User: The target is a DUF3168 domain-containing protein from Brevundimonas.

Target sequence: MMHERALQKALLAHLRADPGVSALLADRQWDAAPENPEHPHLVIGRSESRPLPGEGGGVEHALTLKAVSRFRGSEEAKAIVAAIRMSLSDAALQADGVRTVDVGVRFADVWPSPAGHRTYAVMRVRAVTEDM

Starting minibinder sequence: NHIQIEAAKEIMAKVREFAKNDKFTQEQKDKLLKDINAIFAKNISEDTEEAQQLSYAMIKVEMGVFNGDSDDDIRGAANYVLTKAQELIDALQ

Folding the sequences together gives this model.
């Protein structure tokens, strides 16, 4: 659990500090959204973690980032995905004595909500963490 | 392959039981997601296109639940998981 908490903390701090991401999302980035969140916003979804084989003590993580846009069409949602993918490219995240040795968006998708009033984006992020 | 086929079948069973209900409580939706995500995470590698498509289908259900989509739309997304789980089974046999 130490690596999982540290990764979530480091990821949120990194995305909130990134100028490209912040230009789109500002502070509307949470592990749990408030009631009736303003748009666009990002929420951290479920994460899974497993130890990597070997002596390095590495932990592999997969976690979901979920974004919702009310912009007509997909442009804003796609911009959010692009900004996050760019922000995590070659990123070095750390918190609470834990650092990433790898982090990036493994896949992403953007699609309209069934009612057509929102656009959904999801990103599946892979990370490897180790003790500092 | 046997472990992944059995996991896909178990995911399908969870979805079918969920989809028998006419309407869904939030607790039922949350339990479905918890159960199928746990089965997938424990037993299925995201190394093949079919496994990635199943993971994607499951994430669509999660987005629908997260954003308060109607029960009919959530049922549709859940039925799409059945399709992708069967495709994975077919690919592994």
């Amino acid at each position: 659990m130490m690596h999982e908490r540290a990764l979530q903390k480091a990821l949120l701090a990194h995305l909130r500090a990134d100028p490209g991401v912040s230009a789109l999302l500002a502070d509307r980035q949470w592990d749990a959204a408030p009631e009736n969140p303003e748009h666009p916003h990002l929420v951290i979804g479920r994460s899974e973690s497993r130890p990597l084989p070997g002596e390095g003590g590495g932990v592999e993580h997969a976690l979901t980032l979920k974004a919702v846009s009310r912009f007509r069409g997909s442009e804003e949602a796609k911009a959010i995905v692009a900004a996050i993918r760019m922000s995590l490219s070659d990123a070095a995240l750390q918190a609470d004595g834990v650092r990433t040795v790898d982090v990036g968006v493994r896949f992403a998708d953007v699609w309209p909500s069934p009612a057509g009033h929102r656009t959904y984006a999801v990103m599946r992020v892979r990370a490897v963490t180790e003790d500092m | 392959n046997h472990i992944q086929i059995e996991a896909a079948k178990e995911i399908m069973a969870k979805v079918r039981e969920f989809a028998k209900n006419d309407k869904f409580t939030q607790e039922q939706k949350d339990k479905l997601l918890k159960d199928i995500n746990a089965i997938f995470a424990k037993n299925i590698s995201e190394d093949t296109e079919e496994a990635q498509q199943l993971s994607y289908a499951m994430i669509k259900v999660e987005m629908g639940v997260f954003n308060g989509d109607s029960d009919d739309d959530i049922r549709g997304a859940a039925n799409y998981v059945l399709t992708k789980a069967q495709e994975l089974i077919d690919a592994l046999q």

Model: All structures and binding effects here are computational predictions, with no experimental measurements behind them.

User: Round 1 makes the swaps Y56->H, M63->W and N67->F in the binder's helix 3. How does it fare?

Model: It scores below the start, which remains the baseline. Originally, binder Y56 rests on target F107 and hydrogen-bonds to D109, M63 lies among target K66, W111, Y120 and V122, and N67 makes a backbone hydrogen bond with target R118. The variant has no reliable placement, and no single swap can be blamed.

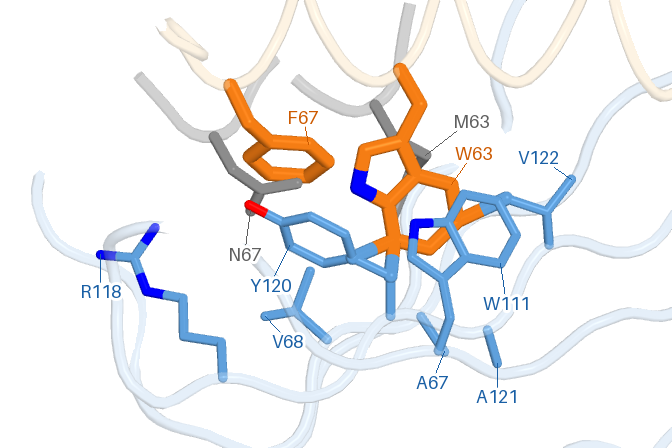
M63->W and N67->F near target W111, R118 and Y120, with old side chains gray, new ones orange and target residues blue. In every panel, a dashed line is a polar contact in that particular model; some don't hold up in repeat predictions, and the text doesn't count them.

User: What about N37->F, in helix 2?

Model: It scores about level with the baseline and is not kept. Phenylalanine leans on target R46 just as asparagine does. Binder E62 gains a salt bridge to that arginine, without evident benefit.

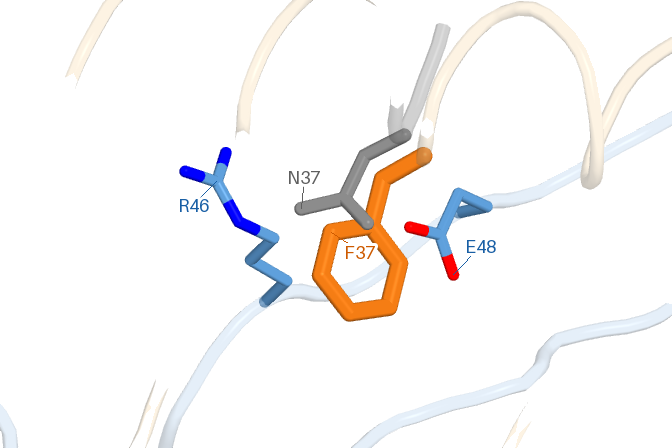
N37->F beside target R46 and E48.

User: And S55->F, in helix 3?

Model: This scores above the baseline and replaces it. Serine has no lasting contact, whereas phenylalanine reaches target R46 and R124, plausibly covering the nonpolar stretches of their side chains. The binder also shifts: its N67 settles against target R118, while its N37, F66 and D69 lose some packing, so the gain may not be purely local.

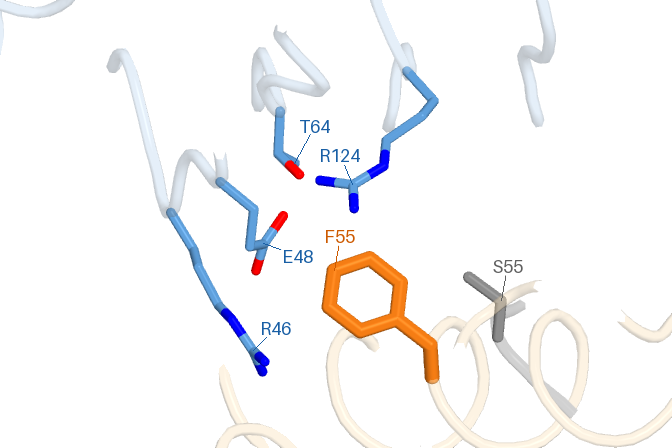
S55->F with target R46, T64 and R124.

User: Round 4 combines A41->W in helix 2, E46->Y in a loop and D73->F in helix 4. What happens?

Model: The combination scores far below the baseline and is dropped. Beforehand, binder A41 only grazes target R46, E46 forms salt bridges with target R106 and R124, and D73 touches target P114 and hydrogen-bonds to the A115 backbone. Trading the acids for rings may forfeit those polar links, but the variant's position is too uncertain to tell.

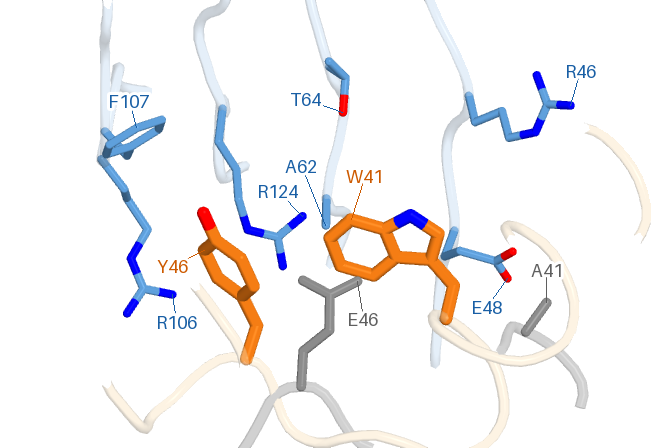
A41->W and E46->Y near target R46, E48, R106 and R124.

User: What if the loop takes E46->Q, and helix 3 takes M63->I and F66->H?

Model: The design scores about the same, so the baseline stands. Binder Q46 exchanges the salt bridges for a hydrogen bond to target R124, but also removes a negative charge near target E48, and these effects may offset each other. Isoleucine keeps methionine's contacts with target K66, W111 and Y120, while histidine loses phenylalanine's faint touch on K66.

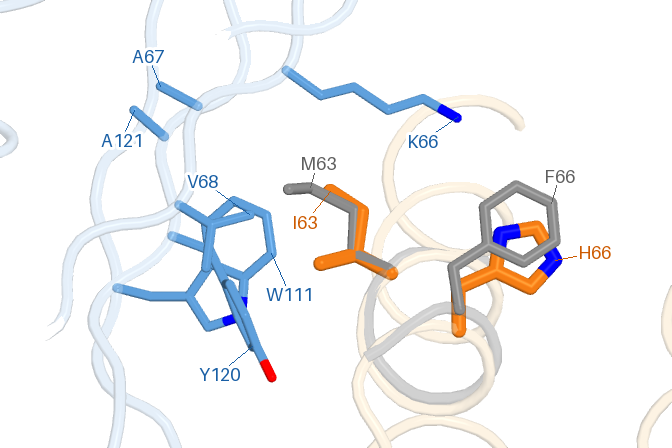
M63->I and F66->H facing target K66, W111 and Y120.

User: How do Y56->R, F66->I and N67->R do together in helix 3?

Model: They score far below the baseline and are discarded. In the baseline, binder Y56 lies on target F107, F66 brushes target K66, and N67 nestles against target V68, R118 and Y120. No dependable arrangement emerges for the variant. Added arginines may suit this already basic surface poorly, though the swaps are not tested separately.

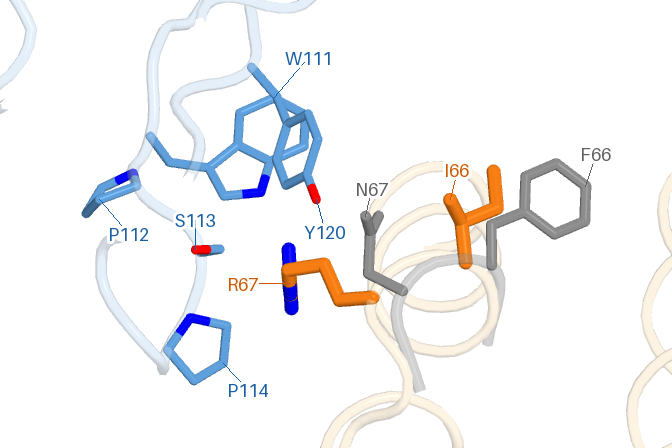
N67->R and F66->I near target W111, P114 and Y120, with the old binder laid onto the new pose.

User: Round 7 is D69->E, in the loop after helix 3. Where does it land?

Model: Far above the baseline, and it is carried forward. Aspartate hydrogen-bonds to target S113 and Y120. Glutamate, one carbon longer, keeps the Y120 bond and packing and also lies against target P114.

Elsewhere, binder D47 gains a salt bridge to target R106, and binder A41 and Q52 meet target E48 and F107, respectively. Some contacts go, including the bridge from binder K60 to target D109. The extra reach may let the whole binder sit more favorably.

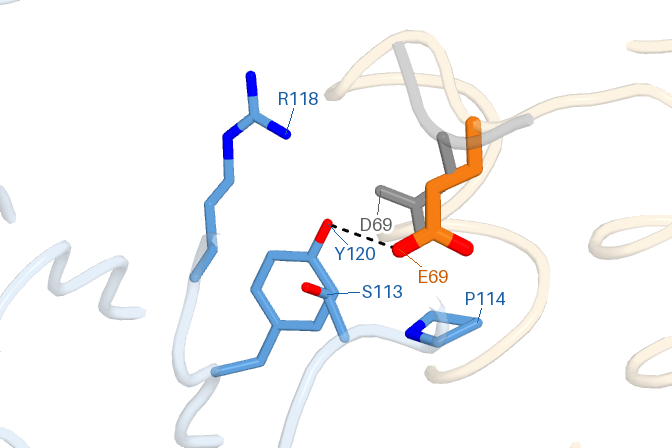
D69->E beside target S113, P114 and Y120.

User: What comes of F55->Y, K60->L and M63->L, all in helix 3?

Model: This set scores far below the baseline and is left behind. Before the swaps, binder F55 contacts target T64, F107, V122 and R124, while binder K60 and M63 both press on target W111. The variant cannot be placed with confidence, so its contacts offer no explanation.

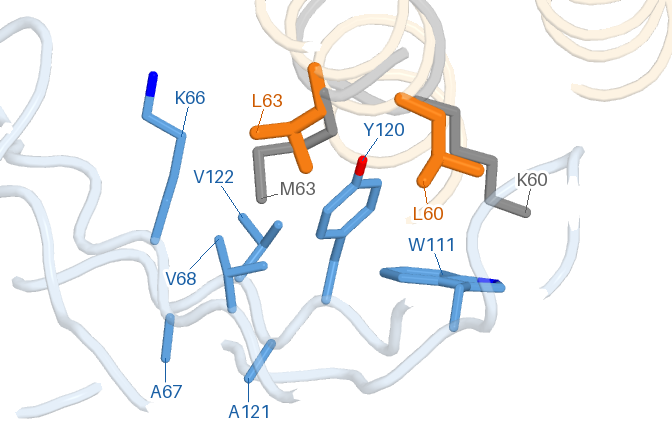
M63->L and K60->L near target K66, W111 and Y120.

User: And F55->V alone?

Model: Valine scores above the baseline and is adopted. Of the ring's target partners it keeps only F107, so local packing does not explain the gain. Binder I44 and E46 gain backbone hydrogen bonds with target R50 and R106, respectively, while binder Y56 loses its hold on target A108. A smaller side chain may allow the neighboring loop to settle differently.

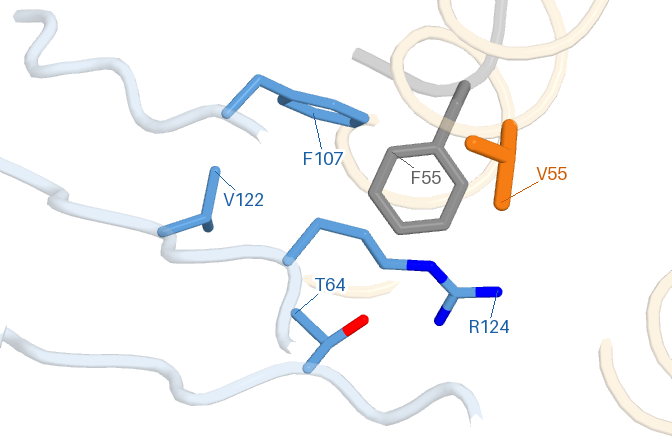
F55->V with target T64, F107, V122 and R124.

User: Round 10 puts F66->D into helix 3. What is the result?

Model: It scores above the baseline and becomes the new one. Phenylalanine hardly reaches target K66, but aspartate forms a salt bridge with it. The likely reason is that an underused hydrophobic ring gives way to a complementary charge.

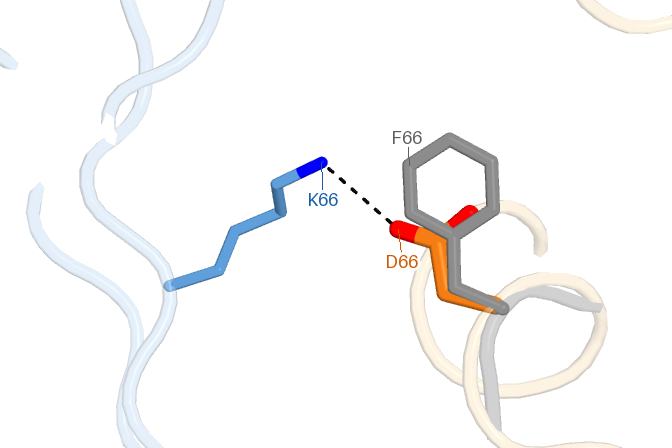
F66->D opposite target K66.

User: How does N37->F fare on this baseline?

Model: Again it scores about level, and asparagine stays. This helix 2 position goes from skimming target E48 to resting on target R46. In both backgrounds, a ring against that arginine brings no clear predicted advantage.

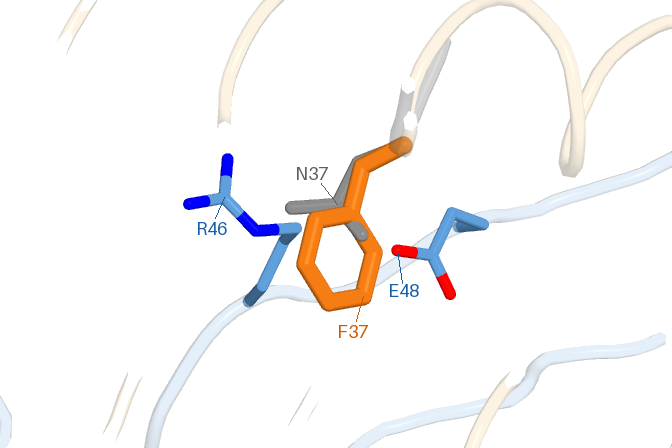
N37->F near target R46 and E48.

User: What about K34->N in helix 2, with V55->F and Y56->I in helix 3?

Model: Together they score above the baseline, and all are kept. Binder K34 has no stable partner, whereas N34 hydrogen-bonds to target R46. Restoring binder F55 adds target R124 to the contact with F107. Binder I56 stays on target F107 and D109 but gives up tyrosine's hydrogen bond and its reach to W111 and V122.

Binder K60 also regains its bridge to target D109, while binder E46 loses target R106. Perhaps the ring at 55 fits better beside a smaller residue at 56, but no swap can be credited alone.

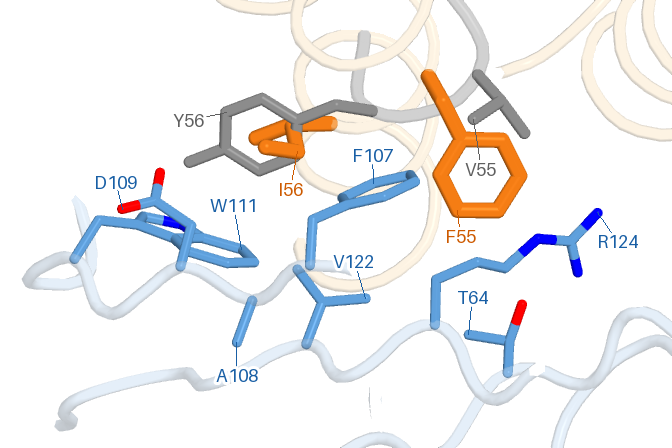
Y56->I and V55->F against target F107, D109 and R124.

User: Round 13 tries I59->M in helix 3. How does it compare?

Model: It scores on a par with the baseline, so isoleucine remains. Methionine extends the contact from target V122 to T64 and K66 as well, but the bridge between binder K60 and target D109 disappears. The gain and loss may cancel.

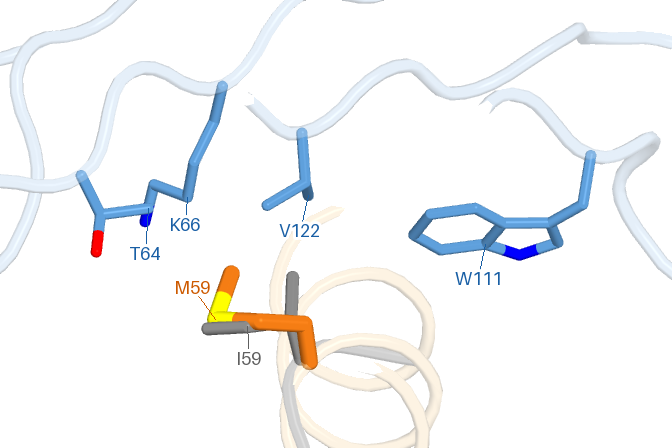
I59->M among target T64, K66 and V122.

User: And next door, K60->R?

Model: Arginine scores about the same and is not taken up. Either side chain pairs with target D109 and lies along W111, which suggests that both supply the length and positive charge this spot can use.

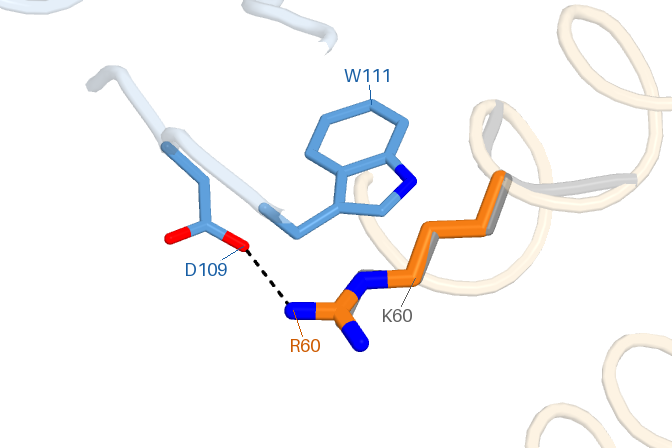
K60->R with target D109 and W111.

User: What does E62->W do in the same helix?

Model: That swap scores below the baseline and is rejected. Glutamate forms salt bridges with target R46 and K66, whereas tryptophan merely rests on R46. The hydrogen bond from binder N34 to target R46 also goes. Bulk appears to be a poor substitute for negative charge between these basic residues.

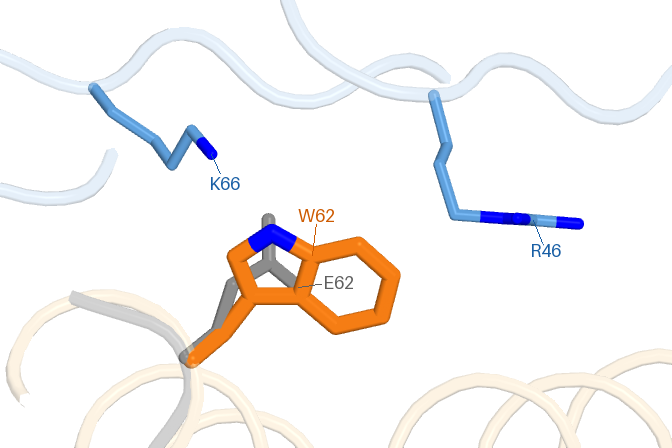
E62->W beside target R46 and K66.

User: Round 16 is N34->D, in helix 2. How does it score?

Model: About even with the baseline, which keeps N34. The hydrogen bond to target R46 becomes a salt bridge. Since binder E62 already pairs with that arginine, another acid may add little.

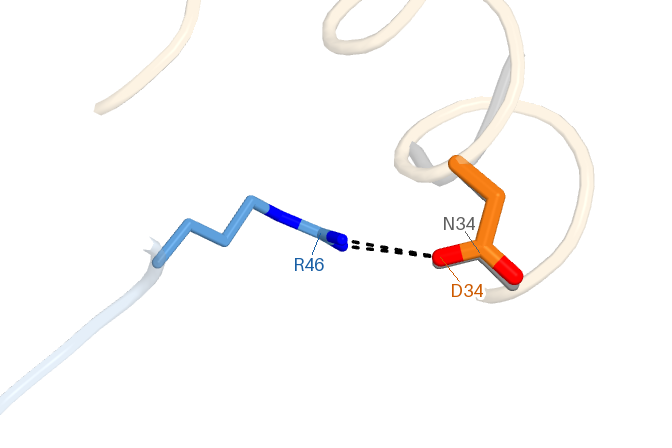
N34->D next to target R46.

User: What about E69->S in the loop after helix 3?

Model: Serine scores roughly level, and glutamate is retained. The hydrogen bond to target Y120 fades to a marginal touch. The contacts do not explain why this costs so little when D69->E matters so much earlier, but they caution against crediting glutamate's reach alone.

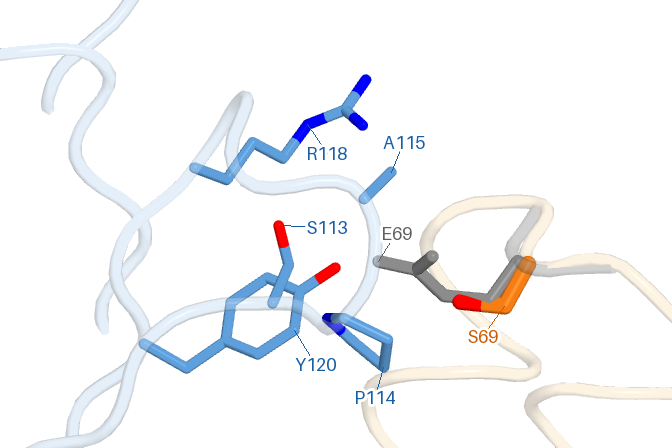
E69->S near target S113, P114 and Y120.

User: And N67->Y, in helix 3?

Model: The variant scores much like the baseline and is set aside. Tyrosine keeps the packing against target R118 and Y120, adds target H41 and V68, and exchanges the backbone hydrogen bond with R118 for a hydrogen bond to H41. The wider footprint yields no clear gain in predicted binding.

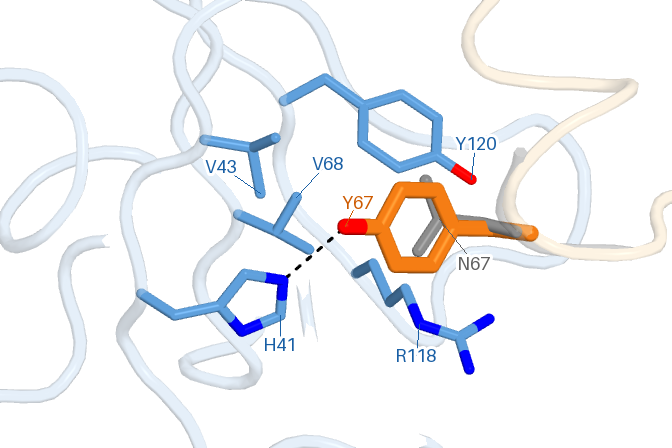
N67->Y with target H41, V68, R118 and Y120.

User: Which design is best overall?

Model: The baseline from round 12, which scores far above the start and has a confidently predicted interface. It carries K34->N, S55->F, Y56->I, F66->D and D69->E.

Its sequence is: NHIQIEAAKEIMAKVREFAKNDKFTQEQKDKLLNDINAIFAKNISEDTEEAQQLFIAMIKVEMGVDNGESDDDIRGAANYVLTKAQELIDALQ

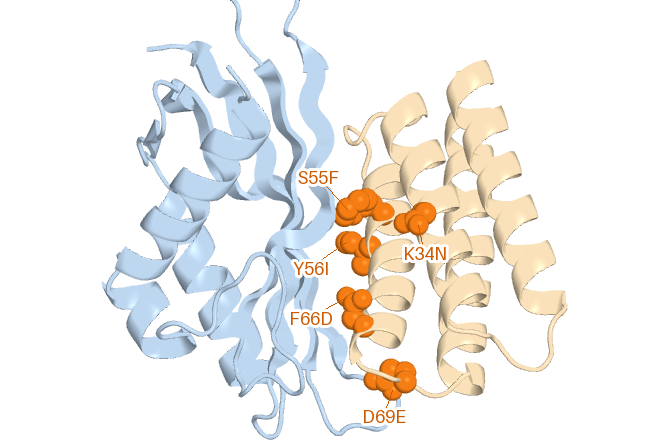
The whole final complex, with the target pale blue, the binder pale orange and side chains that differ from the start as orange spheres.

User: What does this target want from a binder?

Model: The predictions favor a helix laid against the target's strands, with nonpolar side chains flanked by matching charges. Binder F55 and I56 cover target F107, I59 meets target V122, and M63 lies against target K66, W111 and Y120. Larger is not reliably better, and the preferred size at binder position 55 seems to depend on its surroundings.

Acids are favored at binder positions 62 and 66, both pairing with target K66 and the former also with R46. A long, positive side chain at binder position 60 suits target D109 and W111. In the binder's loops, E46 and D47 pair with target R124 and R106, respectively. At binder position 69, glutamate scores far above aspartate, though serine does about as well as glutamate in a later background. Binder positions 34, 37 and 67 tolerate the single swaps tried.

The predictions argue against replacing the acid at 62 with a bulky ring. They also disfavor the combinations that introduce several aromatics, place arginines at 56 and 67, or join tyrosine at 55 with leucines at 60 and 63, although those warnings apply to the combinations rather than to any one swap.